An antibody Fv against a Micromonospora GntR-family regulator

A tryptophan, the only one in the site, sits in a loop just beyond a helix rich in charged residues. Nearby lie a second helix, carrying two acids and a tyrosine, and the prolines of the N-terminus. This surface belongs to a GntR-family regulatory protein from Micromonospora, and the sequence may represent just one domain.

Target: MPIPPTMAELVDDHIRRIEEGEWSPGTQLPAAHVMADEYNVSLSTINRAWATLRKRGVLVGRPGRGVFVAER

Starting Fv: VH: QVQLLQSGAELVRPGSSVKISCKASGYNFIFRRMHWVKQRPGQGLEWIGQIKAFNGETHYNGNFRDKATLTADKSSSTAYMHLSSLTSEDSAVYFCARALASSGALSYWGQGTLVTVSA VL: DIQMTQSPASLSVSVGETVTITCRASENINNLLIWYQQKQGKSPQLLVYAASNLKDGVPSRFSGSGSGTQYSLKINSLQSEDFGSYYCQHSYNKVLTFGAGTKLEIK

Predicted structure:
């Protein structure tokens, strides 16, 4: 089984994807289960990474709507 | 900076095989799928297949299932495509391209590798 | 596999004109439609993903639209650098087929 990525690697990769223009400010990220599959991590691991990114102001959650790149 | 550097041009005979490399840098190789695309002279793009570097999972265009084999070496951050039983129909430029993980959109492309199959 | 039918196959147009290229999928692809531009002798470049999202750095004269099985790329007020080939591709599943392409030539 491959070595799982660290939380720092997951967070950094999300920021890199935003910097690369994959997601523009105000756009919605894919569902957490899609991201978990892409990174080969658990759903809870994605949710923890997203909590970190929301705390840093990089992502914004909208209850019932999903997770979005913050406006700026 | 994301870079995909492909191996050089190949001149090969019918019935032989070739292995093209695509060395990736500037991103975490295991987090992205690598895609391969064929373009014959003056023709459009054909999607060949993809590989997930983390675990080697592959998916192929049905037209290429018996033609192409995709592999990846995580230690060297290099993806490979092996083409077998070459014919003149296989003469083309072959690209590797890295997908954006969420959309599958091919955001970064290698420079292309020309394969010429001649009798 | 999902088939992508792209039209027209070619266009001969002048700088300043507005162009629309269409792409039809053989089944619903839920807006997972991508557009690429390719200049002669170069690698393709991403223009639009998820039907309507412009890649950063792509001029605003480009726009994507559509849903279901029908999608379009529109180029307003063509510039000389816009000539080349354009391809659609779906990413609805793990087998990502391209359209046949549209060659955009200077009149």
């Amino acid at each position: 089984m491959p070595i799982p990525p660290t939380m720092a690697e997951l967070v950094d990769d999300h920021i890199r994807r935003i910097e690369e223009g994959e997601w523009s400010p105000g756009t919605q990220l894919p569902a957490a289960h899609v991201m978990a599959d892409e990174y080969n991590v658990s759903l809870s691991t994605i949710n923890r990474a997203w909590a970190t990114l929301r705390k840093r102001g990089v992502l914004v959650g909208r209850p019932g709507r999903g997770v979005f790149v913050a406006e700026r | 900076q994301v870079q995909l550097l492909q191996s050089g041009a190949e001149l090969v005979r019918p019935g032989s095989s070739v292995k093209i490399s695509c060395k990736a840098s500037g991103y975490n190789f295991i987090f992205r799928r690598m895609h391969w695309v064929k373009q014959r002279p003056g023709q459009g793009l054909e999607w060949i297949g993809q590989i997930k570097a983390f675990n080697g999972e592959t998916h192929y265009n049905g037209n290429f299932r018996d033609k192409a084999t995709l592999t990846a070496d995580k230690s060297s951050s290099t993806a490979y495509m092996h083409l077998s039983s070459l014919t003149s129909e296989d003469s083309a430029v072959y690209f590797c391209a890295r997908a954006l993980a969420s959309s599958g959109a091919l955001s970064y492309w290698g420079q292309g590798t020309l394969v010429t199959v001649s009798a | 596999d999902i088939q992508m039918t792209q039209s027209p196959a070619s266009l001969s147009v002048s700088v300043g004109e507005t162009v629309t290229i269409t792409c039809r999928a053989s089944e619903n692809i839920n807006n997972l439609l991508i557009w690429y531009q390719q200049k002669q002798g170069k690698s393709p470049q991403l223009l639009v993903y998820a039907a309507s999202n412009l890649k950063d750095g792509v001029p605003s004269r480009f726009s994507g639209s559509g849903s279901g099985t029908q999608y379009s790329l529109k180029i307003n007020s063509l510039q000389s650098e816009d000539f080349g080939s354009y391809y659609c591709q779906h990413s609805y599943n793990k087998v990502l087929t391209f359209g046949a392409g549209t060659k955009l030539e200077i009149k």

All structures and changes in binding described here are computational predictions, and none comes from an experiment. Numbering runs sequentially along each chain. Antibody residues are marked VH or VL, and unmarked residues are the target's. Each candidate is made from the parent, the best design so far, and compared with it.

Candidate 1. VH F54W/R98S is inferior by the score. In the parent, VH F54 of CDR-H2 lies against P2 and N40, and VH R98 of CDR-H3 forms a salt bridge with E20. The candidate cannot be placed reliably. Serine cannot supply the charge and tryptophan may be too bulky, but the two effects cannot be separated.

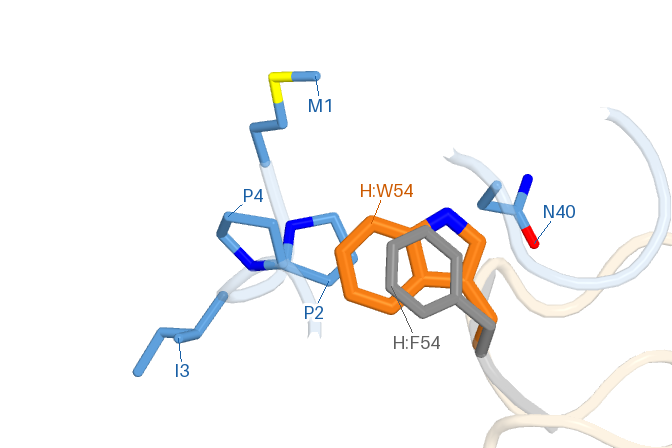
VH F54W, laid onto the parent's pose near P2, P4 and N40, with the old side chain gray, the new one orange and target residues blue. Each close-up shows one of several predicted models, with close polar atoms joined by dashes; the text goes by what most predictions agree on, which may be fewer bonds.

Candidate 2. VL D56Y leaves predicted affinity about level. The CDR-L2 aspartate only grazes G21 and S24, and the tyrosine finds no lasting contact, which suggests a position at the edge of the interface. The starting design remains the parent.

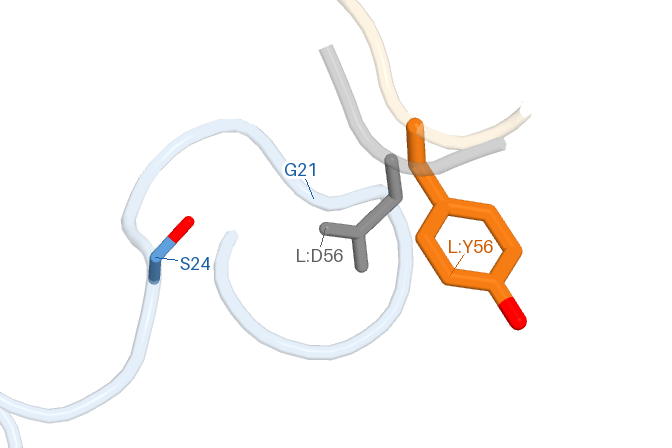
VL D56Y beside G21 and S24.

Candidate 3. With VH R32N/L100V, predicted affinity falls. VH R32 of CDR-H1 pairs with D13 and lies against R17 despite their like charges, while VH L100 of CDR-H3 rests on E22. The candidate's pose is uncertain. Asparagine gives up the charge and valine some reach, and either could be responsible.

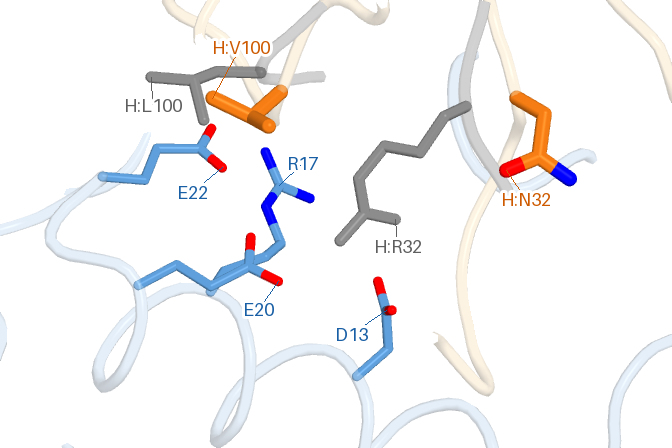
VH R32N/L100V, laid onto the parent's pose near D13, R17, E20 and E22.

Candidate 4. VH L100R is superior by the score and becomes the parent. Arginine packs against E22 as leucine did, and no new salt bridge appears. The contacts therefore do not explain the gain, although a positive charge plausibly suits a stretch bearing both E20 and E22.

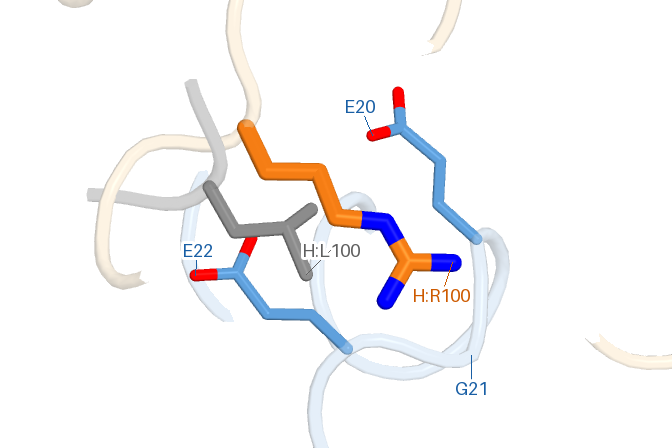
VH L100R beside E20, G21 and E22.

Candidate 5. Predicted affinity falls sharply with VH F31V/A101D, and the parent stays. The CDR-H1 ring of VH F31 nestles among P5, E9, L10, D13 and Y39, whereas VH A101 of CDR-H3 just brushes R17, E22 and E38. No dependable pose emerges. Valine probably underfills the ring's space, and aspartate would bring negative charge close to two glutamates. Both may contribute.

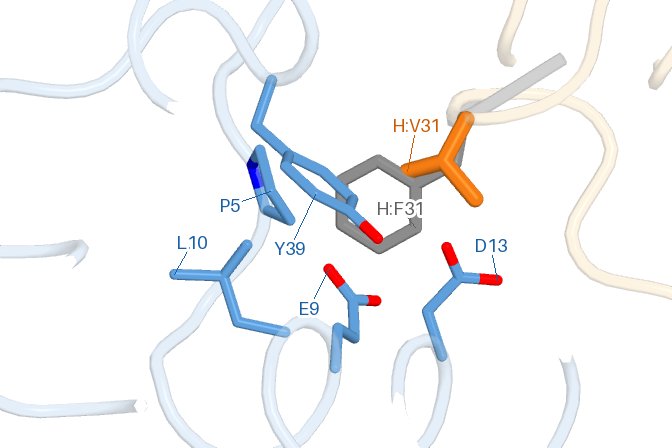
VH F31V among P5, E9, L10, D13 and Y39.

Candidate 6. VH F54Y is roughly equal to the parent by the score and is not kept. Tyrosine retains the packing on P2 and N40 and also reaches P5. The hydroxyl seems to be tolerated, but the extra contact brings no evident benefit.

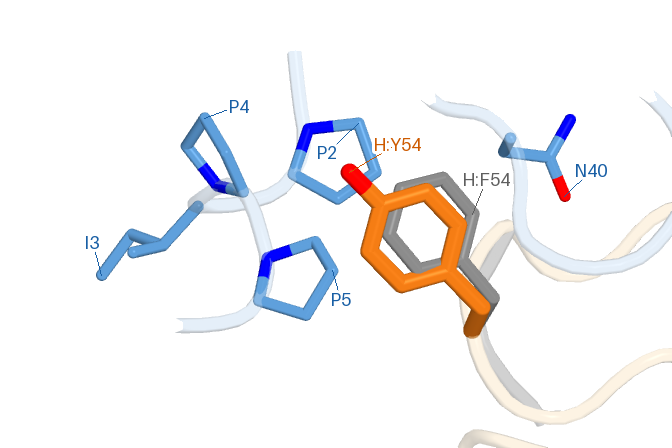
VH F54Y beside P2, P4, P5 and N40.

Candidate 7. VH F31I is far inferior by the score. The parent's packing against P5, E9, L10, D13 and Y39 gives way to an unsettled pose. Since isoleucine is also hydrophobic, this single edit suggests that the pocket needs the breadth and flatness of the ring.

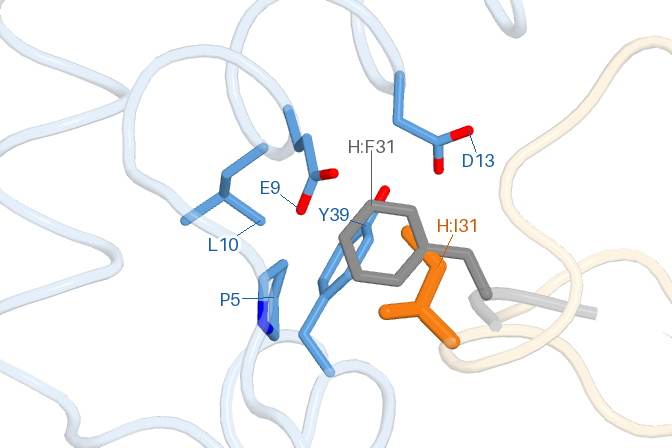
VH F31I among P5, E9, L10, D13 and Y39.

Candidate 8. VH Y27V brings a large fall in predicted affinity. This CDR-H1 tyrosine makes only glancing contact with R16, yet the valine candidate has no trustworthy pose. So small a contact does not account for the loss. An aromatic residue here often supports the fold of CDR-H1, so it may help to position VH F31 and VH R32.

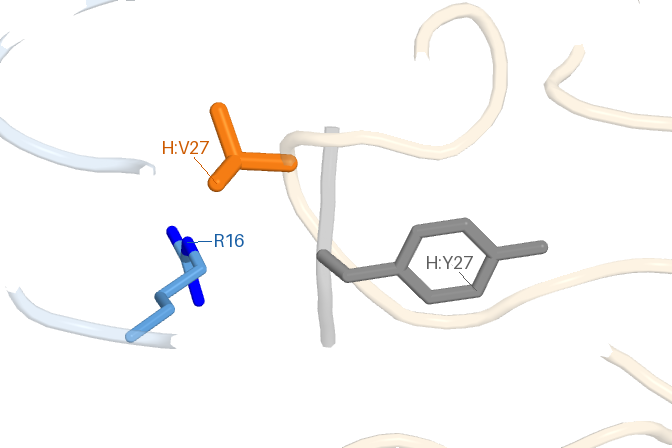
VH Y27V, laid onto the parent's pose near R16.

Candidate 9. For VH F31Y, predicted affinity falls steeply. The edit keeps the ring that packs between P5, L10, Y39 and their neighbours, adding only a hydroxyl, but the complex is no longer modelled with confidence. Together with the isoleucine result, this implies a close-fitting pocket that needs a ring and has no room or partner for a polar tip.

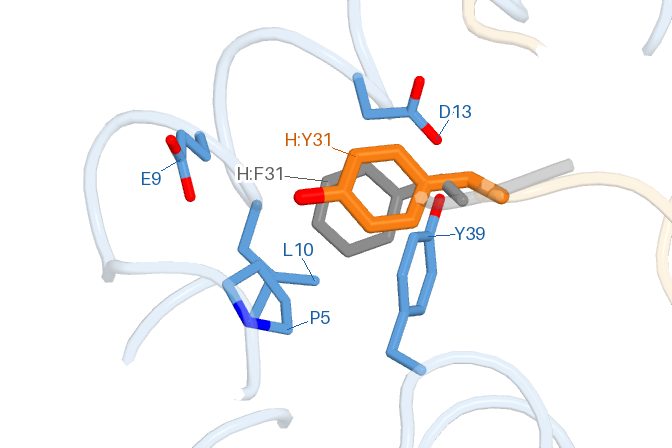
VH F31Y among P5, E9, L10, D13 and Y39.

Candidate 10. By the score, VH R32K/F54L is far inferior, and its placement is unresolved. Lysine keeps the charge that pairs with D13 but lacks the flat guanidinium group, which can stack against another arginine such as R17. Leucine replaces the ring that lies on P2 and N40. Neither edit is tested alone, so the loss cannot be assigned.

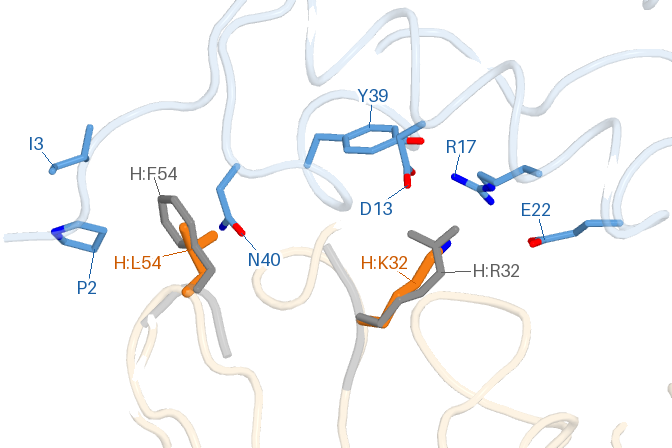
VH R32K/F54L, laid onto the parent's pose near P2, D13, R17, Y39 and N40.

Candidate 11. VH K52L makes predicted affinity fall markedly. The CDR-H2 lysine donates a hydrogen bond to N40, close to the acidic D37 and E38. Leucine offers neither a donor nor a charge, a likely reason why no firm pose is found.

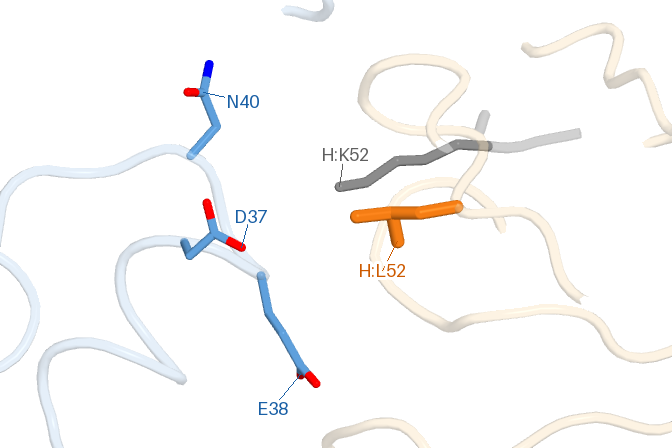
VH K52L beside D37, E38 and N40.

Candidate 12. VH S102R is inferior by the score. In the parent, this CDR-H3 serine hydrogen-bonds to E22 through both backbone and side chain. With arginine the arrangement is in doubt. Its charge might seem to suit a glutamate, but the long side chain may not fit where serine does.

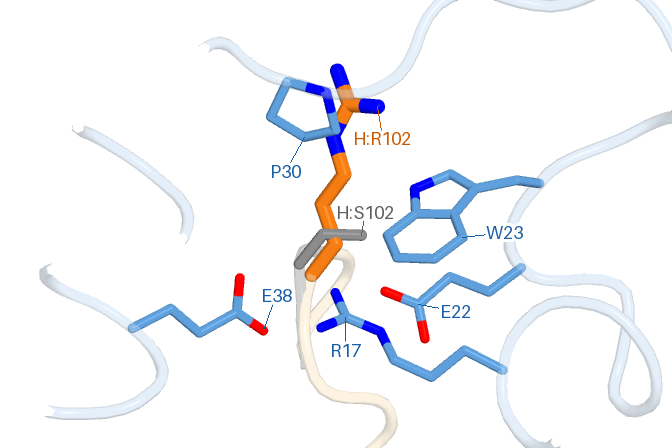
VH S102R near R17, E22, W23, P30 and E38.

Candidate 13. With VH A101V/VL V95P, predicted affinity rises greatly, and this becomes the parent. Where alanine only skimmed the target, VH V101 packs against R17, W23, M35 and E38 and makes a backbone hydrogen bond to E22. VL position 95, in CDR-L3, has no stable target contact before or after. Elsewhere, the VH F31 backbone gains a hydrogen bond to R17, and salt bridges form from VH R32 to E20 and from VH R33 to D37. The side-chain bond from VH S102 to E22 and the packing of VH Y108 on E20 are lost. Valine appears to fill a hollow beside the tryptophan, but the proline may help by shaping CDR-L3, so the credit belongs to the pair.

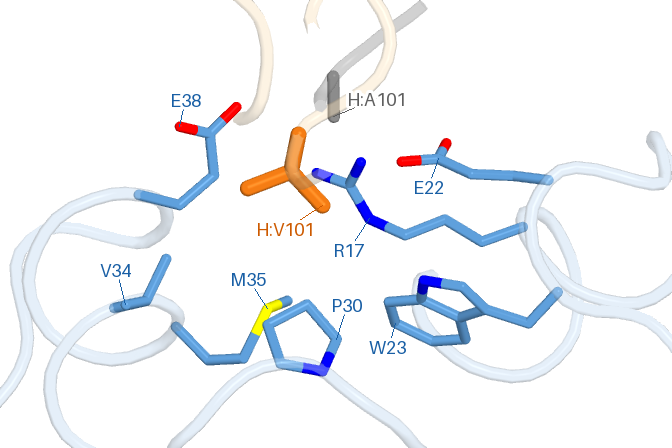
VH A101V among R17, E22, W23, M35 and E38.

Candidate 14. VH G26R is far inferior to the new parent by the score. The CDR-H1 glycine hydrogen-bonds to R16 through its backbone, and the arginine candidate yields no convincing pose. Glycine may permit a backbone turn that other residues strain, and a positive charge near R16 could add to the cost.

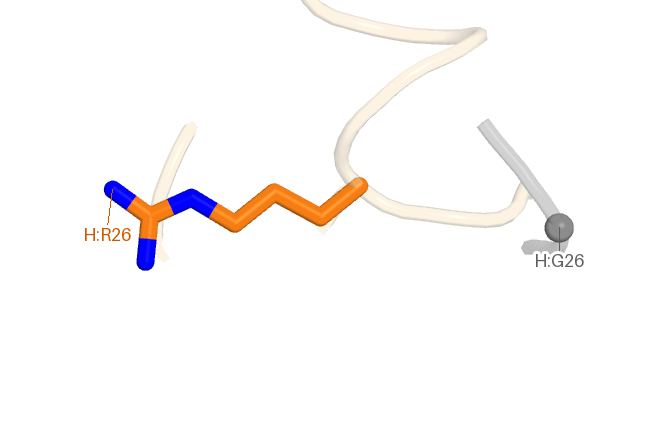
VH G26R, laid onto the parent's pose, with no target residue close enough to draw.

Candidate 15. VH K52L, now made in the current parent, lowers predicted affinity by a wide margin. Here the lysine forms a salt bridge with D37, hydrogen-bonds to its backbone, and both bonds to and packs against N40. Leucine can make none of these polar links, and the pose is again indeterminate. The result in two backgrounds points to a need for a charged donor.

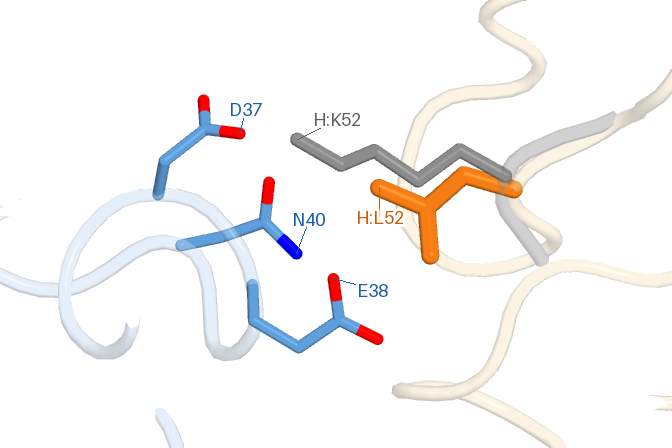
VH K52L, laid onto the parent's pose near D37, E38 and N40.

Candidate 16. Predicted affinity falls heavily for VH Y27W/V101H, which cannot be positioned with confidence. VH Y27 lightly touches R16 and E20, while VH V101 sits among R17, W23, M35 and E38. Tryptophan could disturb CDR-H1, and the larger, more polar histidine could crowd the valine's hollow. Their shares of the loss are unknown.

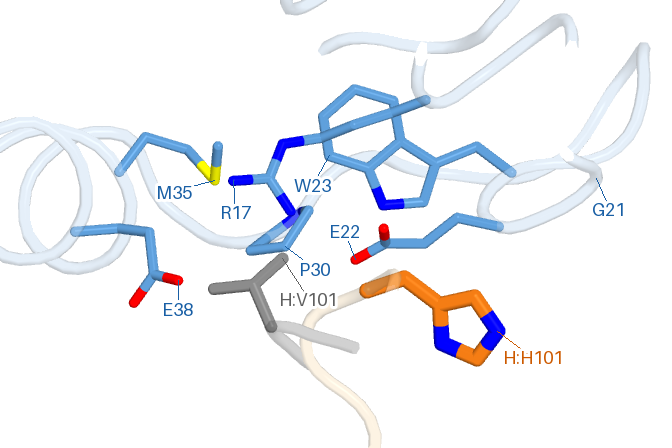
VH V101H, laid onto the parent's pose among R17, W23, M35 and E38.

Candidate 17. VH G26A proves far inferior by the score. The parent's backbone bond to R16 needs no side chain, yet one added methyl group leaves the pose ill defined. Because alanine is small and neutral, backbone geometry is a likelier explanation than charge for both edits at this position.

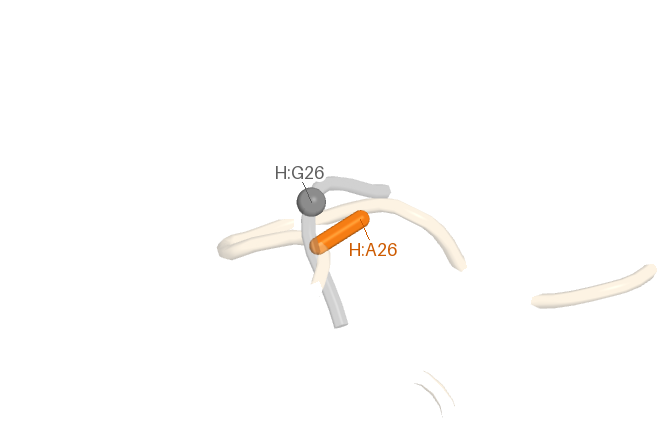
VH G26A, laid onto the parent's pose, with no target residue within drawing range.

Candidate 18. With VH F54I, predicted affinity rises, and the edit is kept. Isoleucine packs on P5 and N40 where phenylalanine packed on P2 and N40, and VH K52 loses its hydrogen bond to N40. Tyrosine also reached P5 without benefit, so that contact alone does not explain the gain. The compact, branched shape may simply fit better.

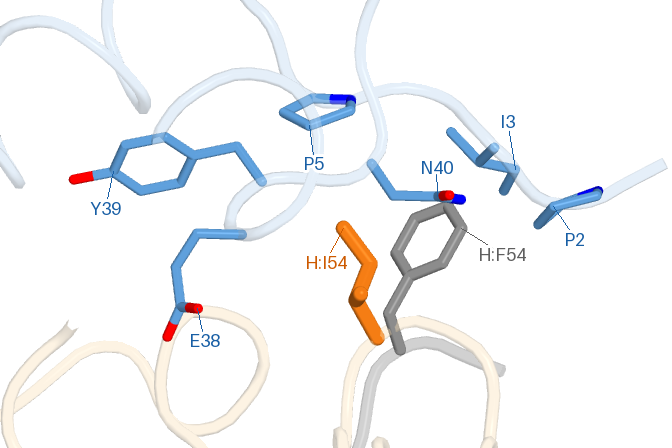
VH F54I near P2, P5, Y39 and N40.

The best design overall is candidate 18, which carries VH F54I/L100R/A101V and VL V95P. It is far superior to the start by the score, and its interface is predicted with confidence.

Final Fv: VH: QVQLLQSGAELVRPGSSVKISCKASGYNFIFRRMHWVKQRPGQGLEWIGQIKAINGETHYNGNFRDKATLTADKSSSTAYMHLSSLTSEDSAVYFCARARVSSGALSYWGQGTLVTVSA VL: DIQMTQSPASLSVSVGETVTITCRASENINNLLIWYQQKQGKSPQLLVYAASNLKDGVPSRFSGSGSGTQYSLKINSLQSEDFGSYYCQHSYNKPLTFGAGTKLEIK

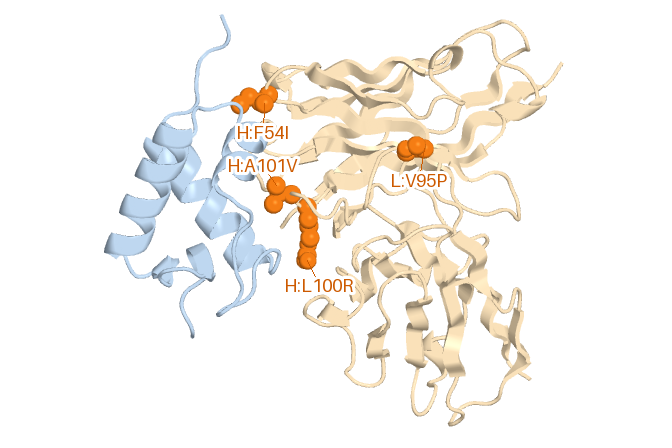
The final complex, with the target pale blue, the Fv pale orange and the side chains that differ from the start as orange spheres.

The predictions favor an interface carried by VH, with three hydrophobic contacts set among positive charges. They call for phenylalanine at VH 31, in the pocket formed by P5, E9, L10, D13 and Y39. They favor valine at VH 101 against W23 and M35, with the caveat that it was tested together with proline at VL 95. At VH 54, beside P5 and N40, isoleucine is preferred to phenylalanine or tyrosine.

The target's acids are met by basic side chains: VH R32 at D13 and E20, VH R33 at D37 and E38, VH K52 at D37, VH R98 at E20 and VH R100 against E22. Single edits support the choices at VH 52 and VH 100, while the others rest on modelled contacts or paired edits.

The predictions argue against isoleucine or tyrosine at VH 31, leucine at VH 52 and arginine at VH 102. They also favor keeping VH G26 and VH Y27, which touch the target very little but may hold CDR-H1 in the shape that this site requires.